# Interface edits in a nanobody designed against THEM4

The target is acyl-coenzyme A thioesterase THEM4 from Carboxydothermus, with the sequence: MNEEEKSPNYCFACGKDNPYGLKLEFSYINDEAVAEFTARPEHQGYNGVMHGGLIATLLDEAMAQWLSFNGVRAVTAEMSIKFKKPVPIGVPLTVKGKMIYKKRKIYEMEGYVFGPEEQILAFAVAKFWQTEGEK

The starting binder is a nanobody (VHH) of 117 residues: QVQLQESGGGLVQPGGSLRLSCAASGFTFSDTPMRWYRQAPGEEREFVAFILEGFGVINYADSVKGRFTISRDNGKNTLYLQMNSLKPEDTAVYFCVATLARAPDSWGQGTQVTVSS

Structure prediction before any mutation:
């Protein structure tokens, strides 16, 4: 079994081959994982706003992408999310993930969903447990 | 534009205390996530403390938890770090850092803290 074939090709968040996925494309800039994203009508929860679970998906993926860019394979162990403002459908967003600090195999990560006027719409802090890597 | 200026560093004996200040301008301070980082010679930058506005999320590195307190005064656009029970291992340049939406983090120039007998 080839471990590289577990690539996120079909990942709901970033997989390019998942026809129902968000197809997030992250860049690594100044020690941050950054993506632009505009939610479509099929991503809504109530009243033209993005579903909270999908907002959590944006945050989790942003933090995971930072780890991926830095060669760290890890799983989300816990995540705390604050939903500060509604995330409207059809509005361009900036999604960021970055490391707070690392202790042994635990990475403390943070994620942000910013609106077009730089306001924070949602924020997360998470612990990721490194599963593979340097021994 | 965005300006962050740290002050309050200095030489202190082990067990002592210092209070760092960071004066901020050029952005909406009250809505901006703020943090302290530190860097000792020859080492990578290390997270110290983080605060997000309001009843803000507050996080500390394990190495400083219980000894350091981050706070902010939005009326004065100032971030603080109260450092108690200082140890030689706390010796570093301390940086005030702001997280911006569409730009890299903004960093201050740093203030030196030296803990030595």
């Amino acid at each position: 079994m080839n471990e590289e074939e577990k690539s996120p090709n079909y990942c709901f968040a970033c997989g390019k081959d998942n026809p129902y996925g968000l197809k997030l494309e992250f860049s690594y800039i100044n020690d941050e994982a950054v993506a632009e994203f505009t939610a479509r009508p099929e991503h809504q929860g109530y009243n033209g706003v993005m579903h909270g679970g999908l907002i959590a998906t944006l945050l989790d993926e942003a933090m995971a992408q930072w780890l991926s860019f830095n060669g760290v394979r890890a799983v989300t162990a816990e995540m705390s999310i604050k939903f500060k403002k509604p995330v409207p459908i059809g509005v361009p967003l900036t999604v960021k993930g970055k490391m707070i600090y690392k202790k042994r195999k635990i990475y403390e990560m943070e994620g942000y969903v910013f609106g077009p006027e730089e306001q924070i719409l949602a924020f997360a802090v998470a612990k990721f447990w490194q599963t593979e890597g340097e021994k | 534009q965005v300006q962050l200026q740290e002050s309050g560093g200095g030489l202190v004996q082990p067990g002592g205390s210092l209070r760092l200040s960071c004066a901020a301008s050029g952005f909406t301070f009250s809505d901006t996530p703020m943090r302290w980082y530190r860097q000792a010679p020859g080492e990578e930058r290390e997270f110290v403390a983080f605060i997000l506005e309001g009843f803000g999320v507050i996080n500390y590195a394990d190495s400083v938890k219980g000894r350091f307190t981050i706070s902010r005064d939005n009326g004065k656009n100032t971030l603080y770090l109260q450092m108690n029970s200082l140890k030689p291992e706390d010796t570093a340049v301390y940086f005030c850092v702001a997280t911006l939406a569409r730009a890299p983090d903004s960093w201050g120039q740093g203030t030196q803290v030296t803990v030595s007998s």

The site lies mostly on the target's β-strands, where Ile100, Tyr112, Phe114 and Phe123 sit among charged residues such as Glu32, Lys96, Lys98 and Glu110. The nanobody meets it with its three binding loops (CDR1 to CDR3) and part of its framework. Numbering is sequential along each chain and follows no antibody scheme. All structures and binding effects are model predictions, so experiments might show something different.

## 1. Leucine 100 to aspartate

Changing leucine 100 to aspartate in CDR3 seems to hurt predicted binding. The leucine hydrogen-bonds to target Lys96 through its backbone, whereas the variant cannot be placed reliably. Aspartate has the same backbone, so its charged side chain may be responsible.

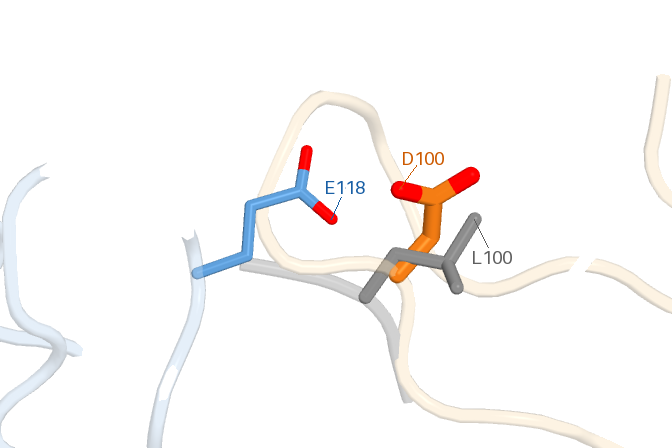
Leucine 100 (gray) to aspartate (orange), with target Glu118 (blue) and the variant laid onto the earlier pose. Throughout, dashed lines are the polar contacts of just the one model drawn; the description keeps to bonds found in a majority of the models.

## 2. Arginine 102 to methionine

With arginine 102 changed to methionine in CDR3, predicted affinity goes down. The arginine forms a salt bridge with target Glu36 and a hydrogen bond to target Thr94. The variant's pose is uncertain, but losing a positive charge beside an acidic partner is a plausible cause.

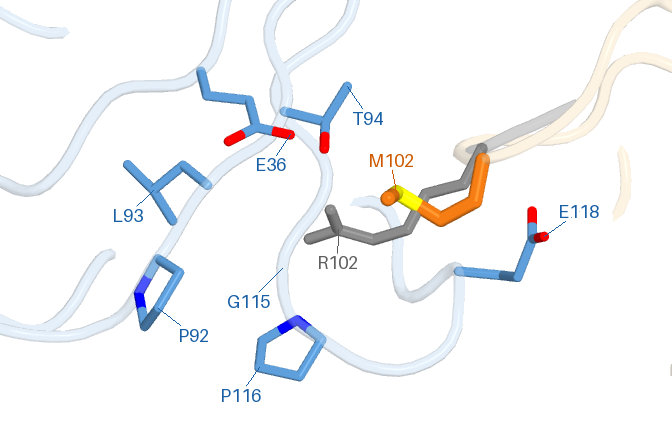
Arginine 102 to methionine, near target Glu36, Thr94 and Glu118.

## 3. Leucine 52 to alanine

Leucine 52 to alanine in CDR2 leaves computed affinity diminished relative to the working design. The leucine rests against target Ile120 and Phe123. No dependable pose emerges with alanine, whose methyl group is probably too short to cover this hydrophobic pair.

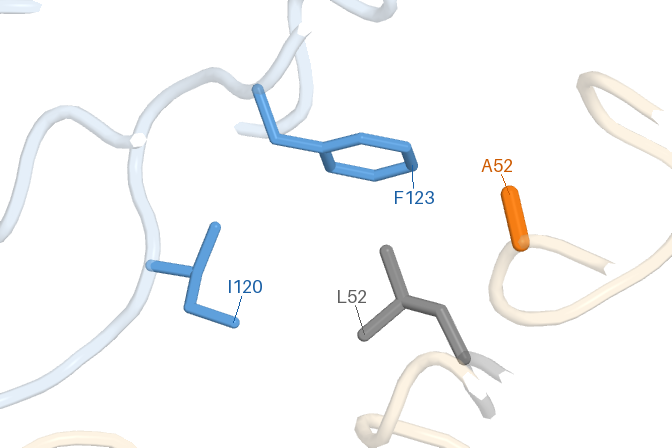
Leucine 52 to alanine, with target Ile120 and Phe123.

## 4. Alanine 101 to threonine

Alanine 101 to threonine in CDR3 produces looser modelled binding. The alanine fits against target Phe114 and Glu118 while its backbone hydrogen-bonds to target Lys96. Threonine's β-branch may crowd this arrangement, although the variant's placement is too uncertain to confirm it.

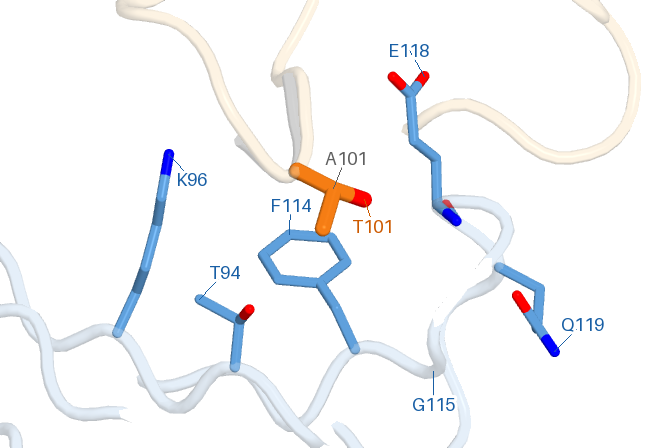
Alanine 101 to threonine, near target Lys96, Phe114 and Glu118.

## 5. Valine 57 to tyrosine

The valine 57 to tyrosine variant is predicted to bind better. In CDR2, valine touches only target Phe123, while tyrosine also reaches target Val125. Elsewhere, binder Asn59 gains a hydrogen bond to target Glu108, and binder Arg102 meets target Glu118. The larger ring probably helps by covering more hydrophobic surface. This variant becomes the working design.

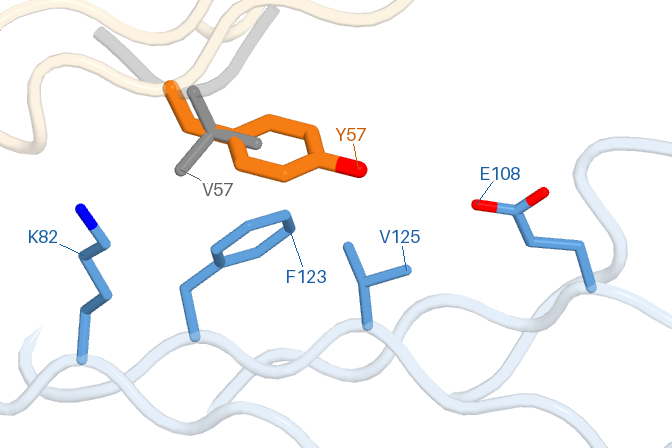
Valine 57 to tyrosine, with target Lys82, Glu108, Phe123 and Val125.

## 6. Proline 33 to glycine

Proline 33 to glycine in CDR1 appears to harm predicted binding. The proline ring lies against target Tyr112 and Ile120, whereas glycine makes no lasting contact. Lost packing and a more flexible loop could both contribute.

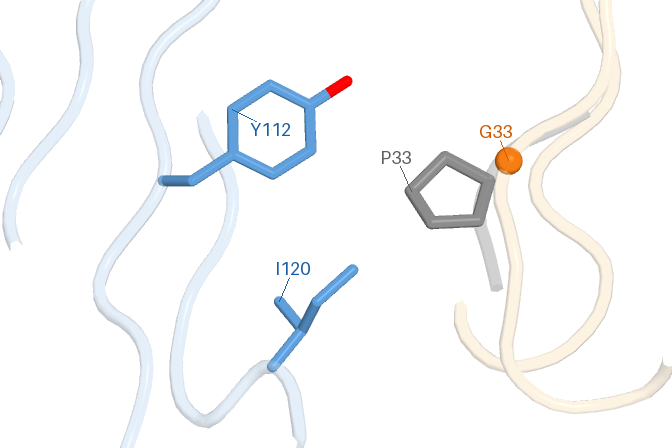
Proline 33 to glycine, with target Tyr112 and Ile120.

## 7. Leucine 52 to aspartate

When leucine 52 changes to aspartate, computed affinity falls. Packing against target Ile120 and Phe123 gives way to an uncertain pose. Together with the alanine result, this suggests that the patch needs a sizeable nonpolar partner.

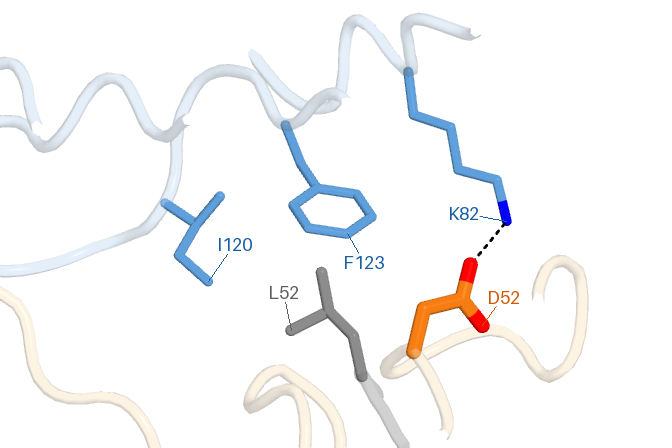
Leucine 52 to aspartate, with target Lys82, Ile120 and Phe123.

## 8. Arginine 35 to serine

Arginine 35 to serine in CDR1 leaves predicted affinity greatly diminished. Although close to the like charge of target Lys98, the arginine forms a salt bridge with target Glu110 and a hydrogen bond to target Tyr112. The short, neutral serine yields no reliable pose, suggesting that these attractions outweigh the repulsion.

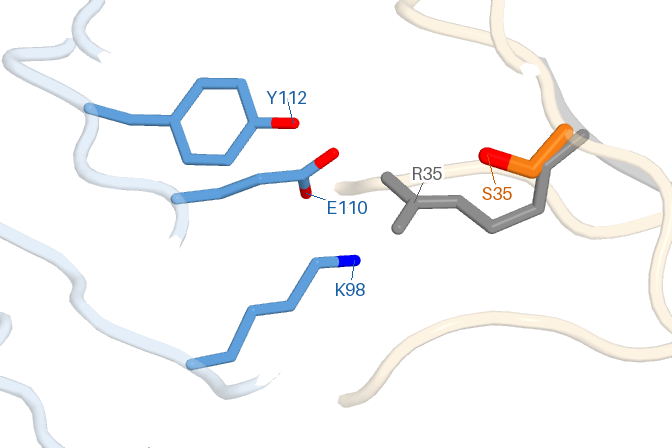
Arginine 35 to serine, with target Lys98, Glu110 and Tyr112.

## 9. Phenylalanine 50 to valine

Phenylalanine 50 to valine in CDR2 gives looser modelled binding than the working design. The ring contacts target Phe123, while valine only grazes target Ile100. Binder Arg35, Leu52 and Phe55 also lose contacts with target Tyr112, Ile120 and Lys84, respectively, so the ring may support its neighbours.

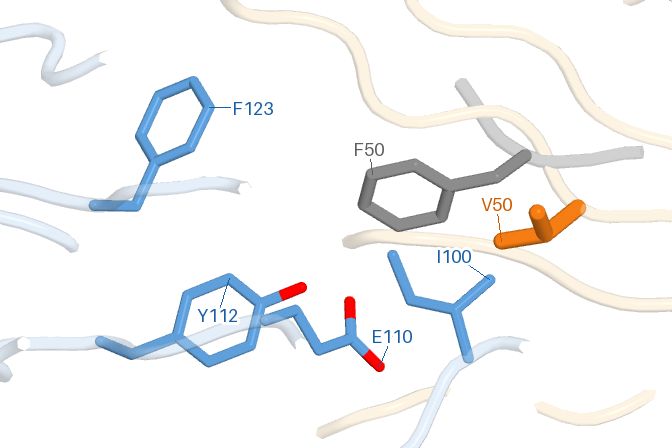
Phenylalanine 50 to valine, with target Ile100, Glu110, Tyr112 and Phe123.

## 10. Alanine 101 to tyrosine

The alanine 101 to tyrosine variant is expected to bind worse. Tyrosine still touches target Phe114 and Glu118, but the backbone hydrogen bond to target Lys96 disappears. Binder Leu52 also parts from target Ile120, and binder Arg102 from target Glu118. The bulky ring may displace the loop.

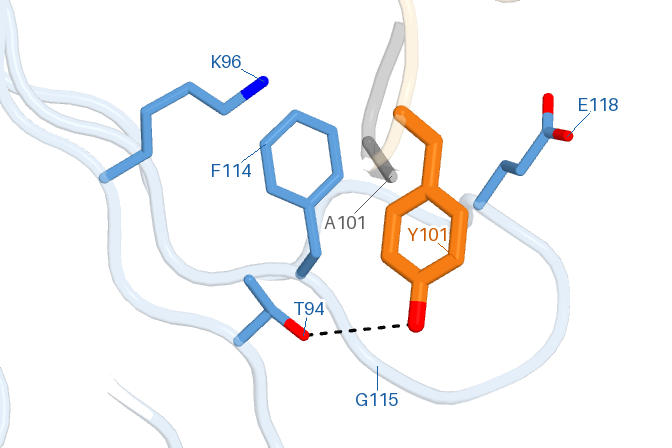
Alanine 101 to tyrosine, near target Lys96, Phe114 and Glu118.

## 11. Phenylalanine 55 to leucine

Phenylalanine 55 to leucine in CDR2 seems to help predicted binding. Phenylalanine contacts target Lys82, Lys84, Ile120 and Phe123, with a backbone hydrogen bond to Lys82. Leucine gives up that bond and lies along target Ser80 to Lys82 and Phe123 to Val125, perhaps fitting these strands better than a flat ring.

The wider interface also shifts. Binder Phe50 moves from target Phe123 to Ile100, and binder Ala61 and Asp62 engage target Tyr101. Binder Pro33 leaves target Ile120, and binder Arg35 loses its bond to target Tyr112. The edit is carried forward.

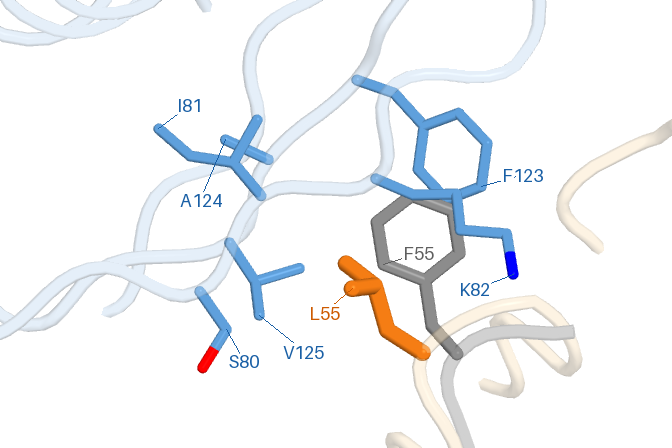
Phenylalanine 55 to leucine, with target Ser80 to Lys82 and Phe123 to Val125, and the old binder laid onto the new pose.

## 12. Tyrosine 57 to serine

With tyrosine 57 changed to serine, predicted affinity drops sharply. In the working design, the tyrosine now lies against target Ile100 and Val125 and hydrogen-bonds to target Glu108. The variant has no well-defined pose; serine keeps a hydroxyl but probably lacks the reach for either role.

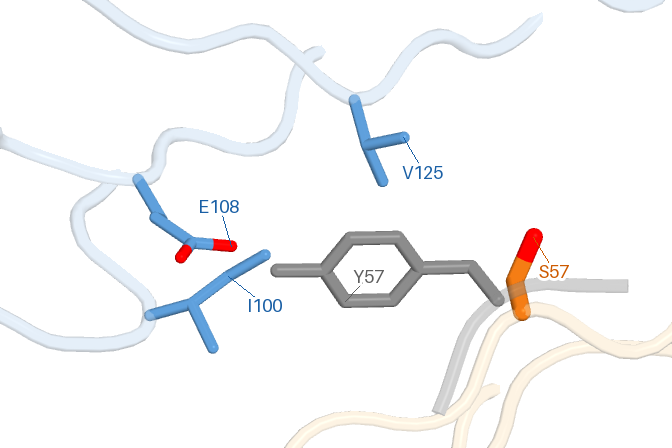
Tyrosine 57 to serine, with target Ile100, Glu108 and Val125, and the variant laid onto the earlier pose.

## 13. Alanine 101 to isoleucine

Alanine 101 to isoleucine leaves computed affinity far below that of the working design. Alanine's contacts with target Lys96, Phe114 and Glu118 give way to an unreliable placement. Threonine, tyrosine and isoleucine differ in polarity but are all larger than alanine, which points to limited room.

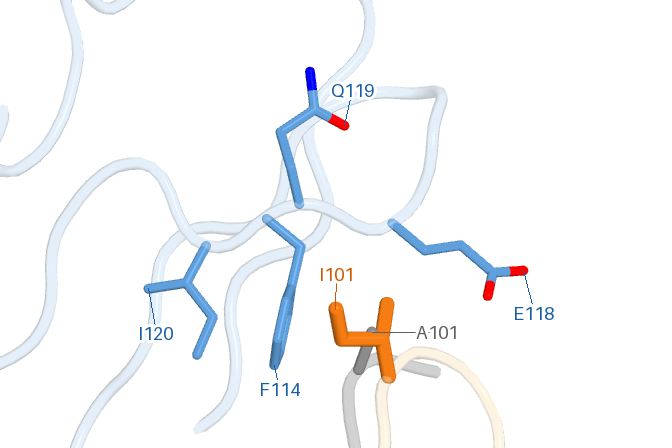
Alanine 101 to isoleucine, with target Phe114, Glu118, Gln119 and Ile120.

## 14. Asparagine 59 to histidine

Asparagine 59 to histidine in CDR2 produces weaker modelled binding. Histidine keeps the hydrogen bond to target Glu108 and adds contact with target Ile100, and binder Pro33 regains target Ile120. However, binder Phe50 loses target Ile100, and binder Leu55 loses target Ser80 and Ile81. The new ring may pack at its neighbours' expense.

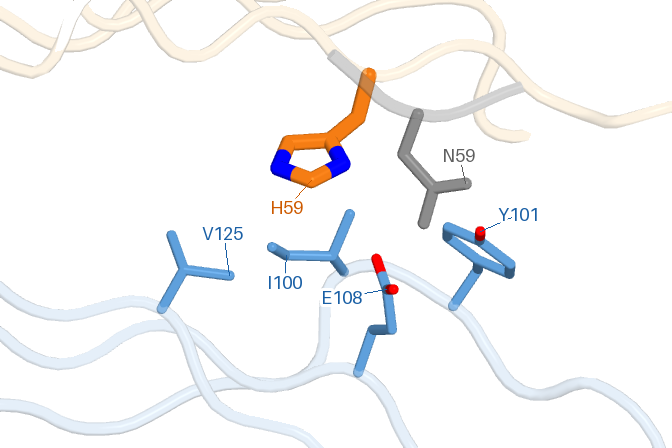
Asparagine 59 to histidine, with target Ile100, Tyr101, Glu108 and Val125.

## 15. Leucine 55 to valine

The leucine 55 to valine variant is predicted to bind less well. Leucine spans the target strands around Ile81 and Ala124, whereas valine holds no persistent contact. Binder Ala61 and Asp62 also release target Tyr101. Both side chains are hydrophobic, so length and shape probably make the difference.

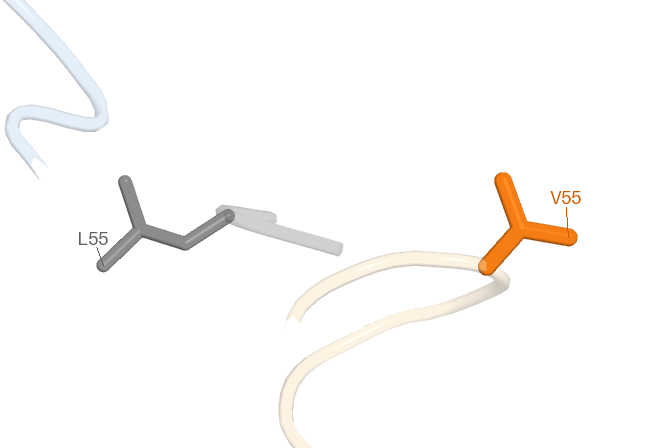
Leucine 55 to valine, with the old binder laid onto the new pose and no target residue close enough to draw.

## 16. Alanine 103 to serine

Alanine 103 to serine in CDR3 seems to help predicted binding greatly. Alanine only brushes target Lys96, while serine sits against target Asn30 and hydrogen-bonds to target Glu32. Binder Thr99 gains a hydrogen bond to target Lys98, although binder Asp62 loses contact with target Lys103. A hydroxyl pairs well with a carboxylate and may anchor the loop. The edit joins the working design.

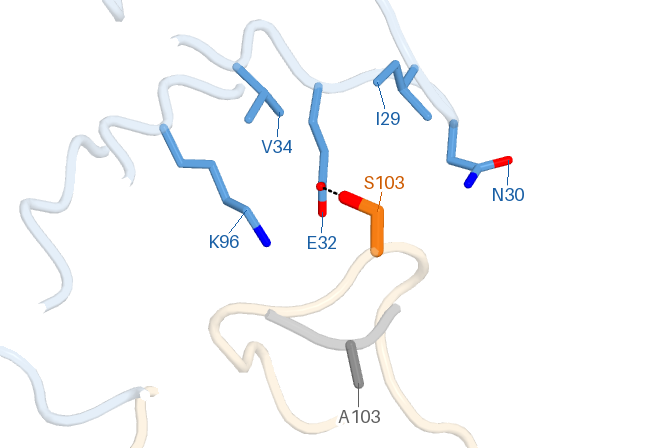
Alanine 103 to serine, near target Asn30, Glu32 and Lys96.

## 17. Leucine 100 to threonine

When leucine 100 changes to threonine, predicted affinity holds roughly steady. The backbone bond to target Lys96 persists. Binder Arg102 and Ser103 gain hydrogen bonds to target Lys96 and Asn30, respectively, while binder Thr99 loses its bond to target Lys98. The position appears to act mainly through its backbone, tolerating neutral threonine though not aspartate. The working design keeps leucine.

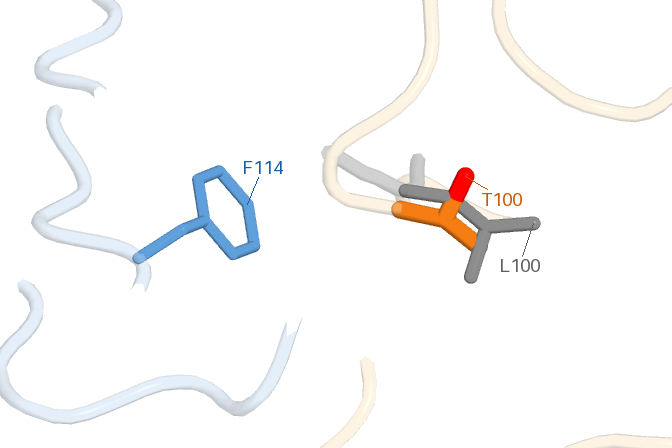
Leucine 100 to threonine, with target Phe114.

## 18. Serine 103 to glycine

Serine 103 to glycine leaves computed affinity reduced. Glycine loses the hydrogen bond to target Glu32 and only skims target Asn30, Glu32 and Lys96. Binder Asp62 regains target Lys103, apparently without compensating. The result supports a role for the serine hydroxyl.

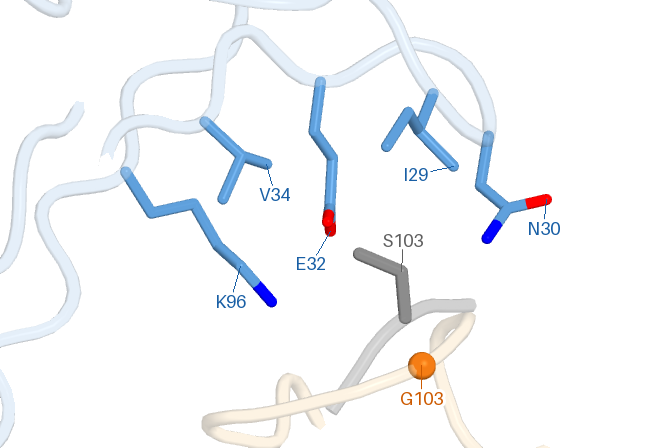
Serine 103 to glycine, near target Asn30, Glu32 and Lys96.

## Final design

The best design combines valine 57 to tyrosine, phenylalanine 55 to leucine and alanine 103 to serine. It is predicted to bind far better than the starting nanobody, with a confidently modelled interface.

Its sequence is: QVQLQESGGGLVQPGGSLRLSCAASGFTFSDTPMRWYRQAPGEEREFVAFILEGLGYINYADSVKGRFTISRDNGKNTLYLQMNSLKPEDTAVYFCVATLARSPDSWGQGTQVTVSS

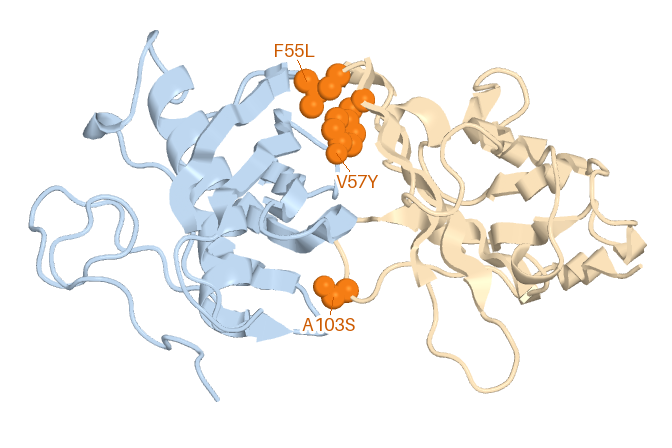
The final complex, with the target pale blue, the binder pale orange and the side chains that differ from the start as orange spheres.

## What the target wants from a binder

The predictions favor a CDR2 that covers the hydrophobic surface around target Ile100, Phe123 and Val125. On the binder, this means an aromatic ring at 50, leucines at 52 and 55, and a tyrosine at 57, which both packs and joins Asn59 in hydrogen bonding to target Glu108. Fit appears to matter more than bulk at 55, where leucine outperforms both phenylalanine and valine.

Around this patch, the favored design sets binder Pro33 against target Tyr112 and pairs binder Arg35 and Arg102 with target Glu110 and Glu118, respectively. Its CDR3 offers backbone hydrogen bonds to target Lys96 from a neutral residue at 100 and a small alanine at 101, plus a hydroxyl at 103 for target Glu32.

In the binder, the predictions disfavor removing either arginine, placing aspartate at 52 or 100, shrinking the residues at 50, 52 or 57, introducing histidine at 59, enlarging Ala101, or using glycine at 33 or 103.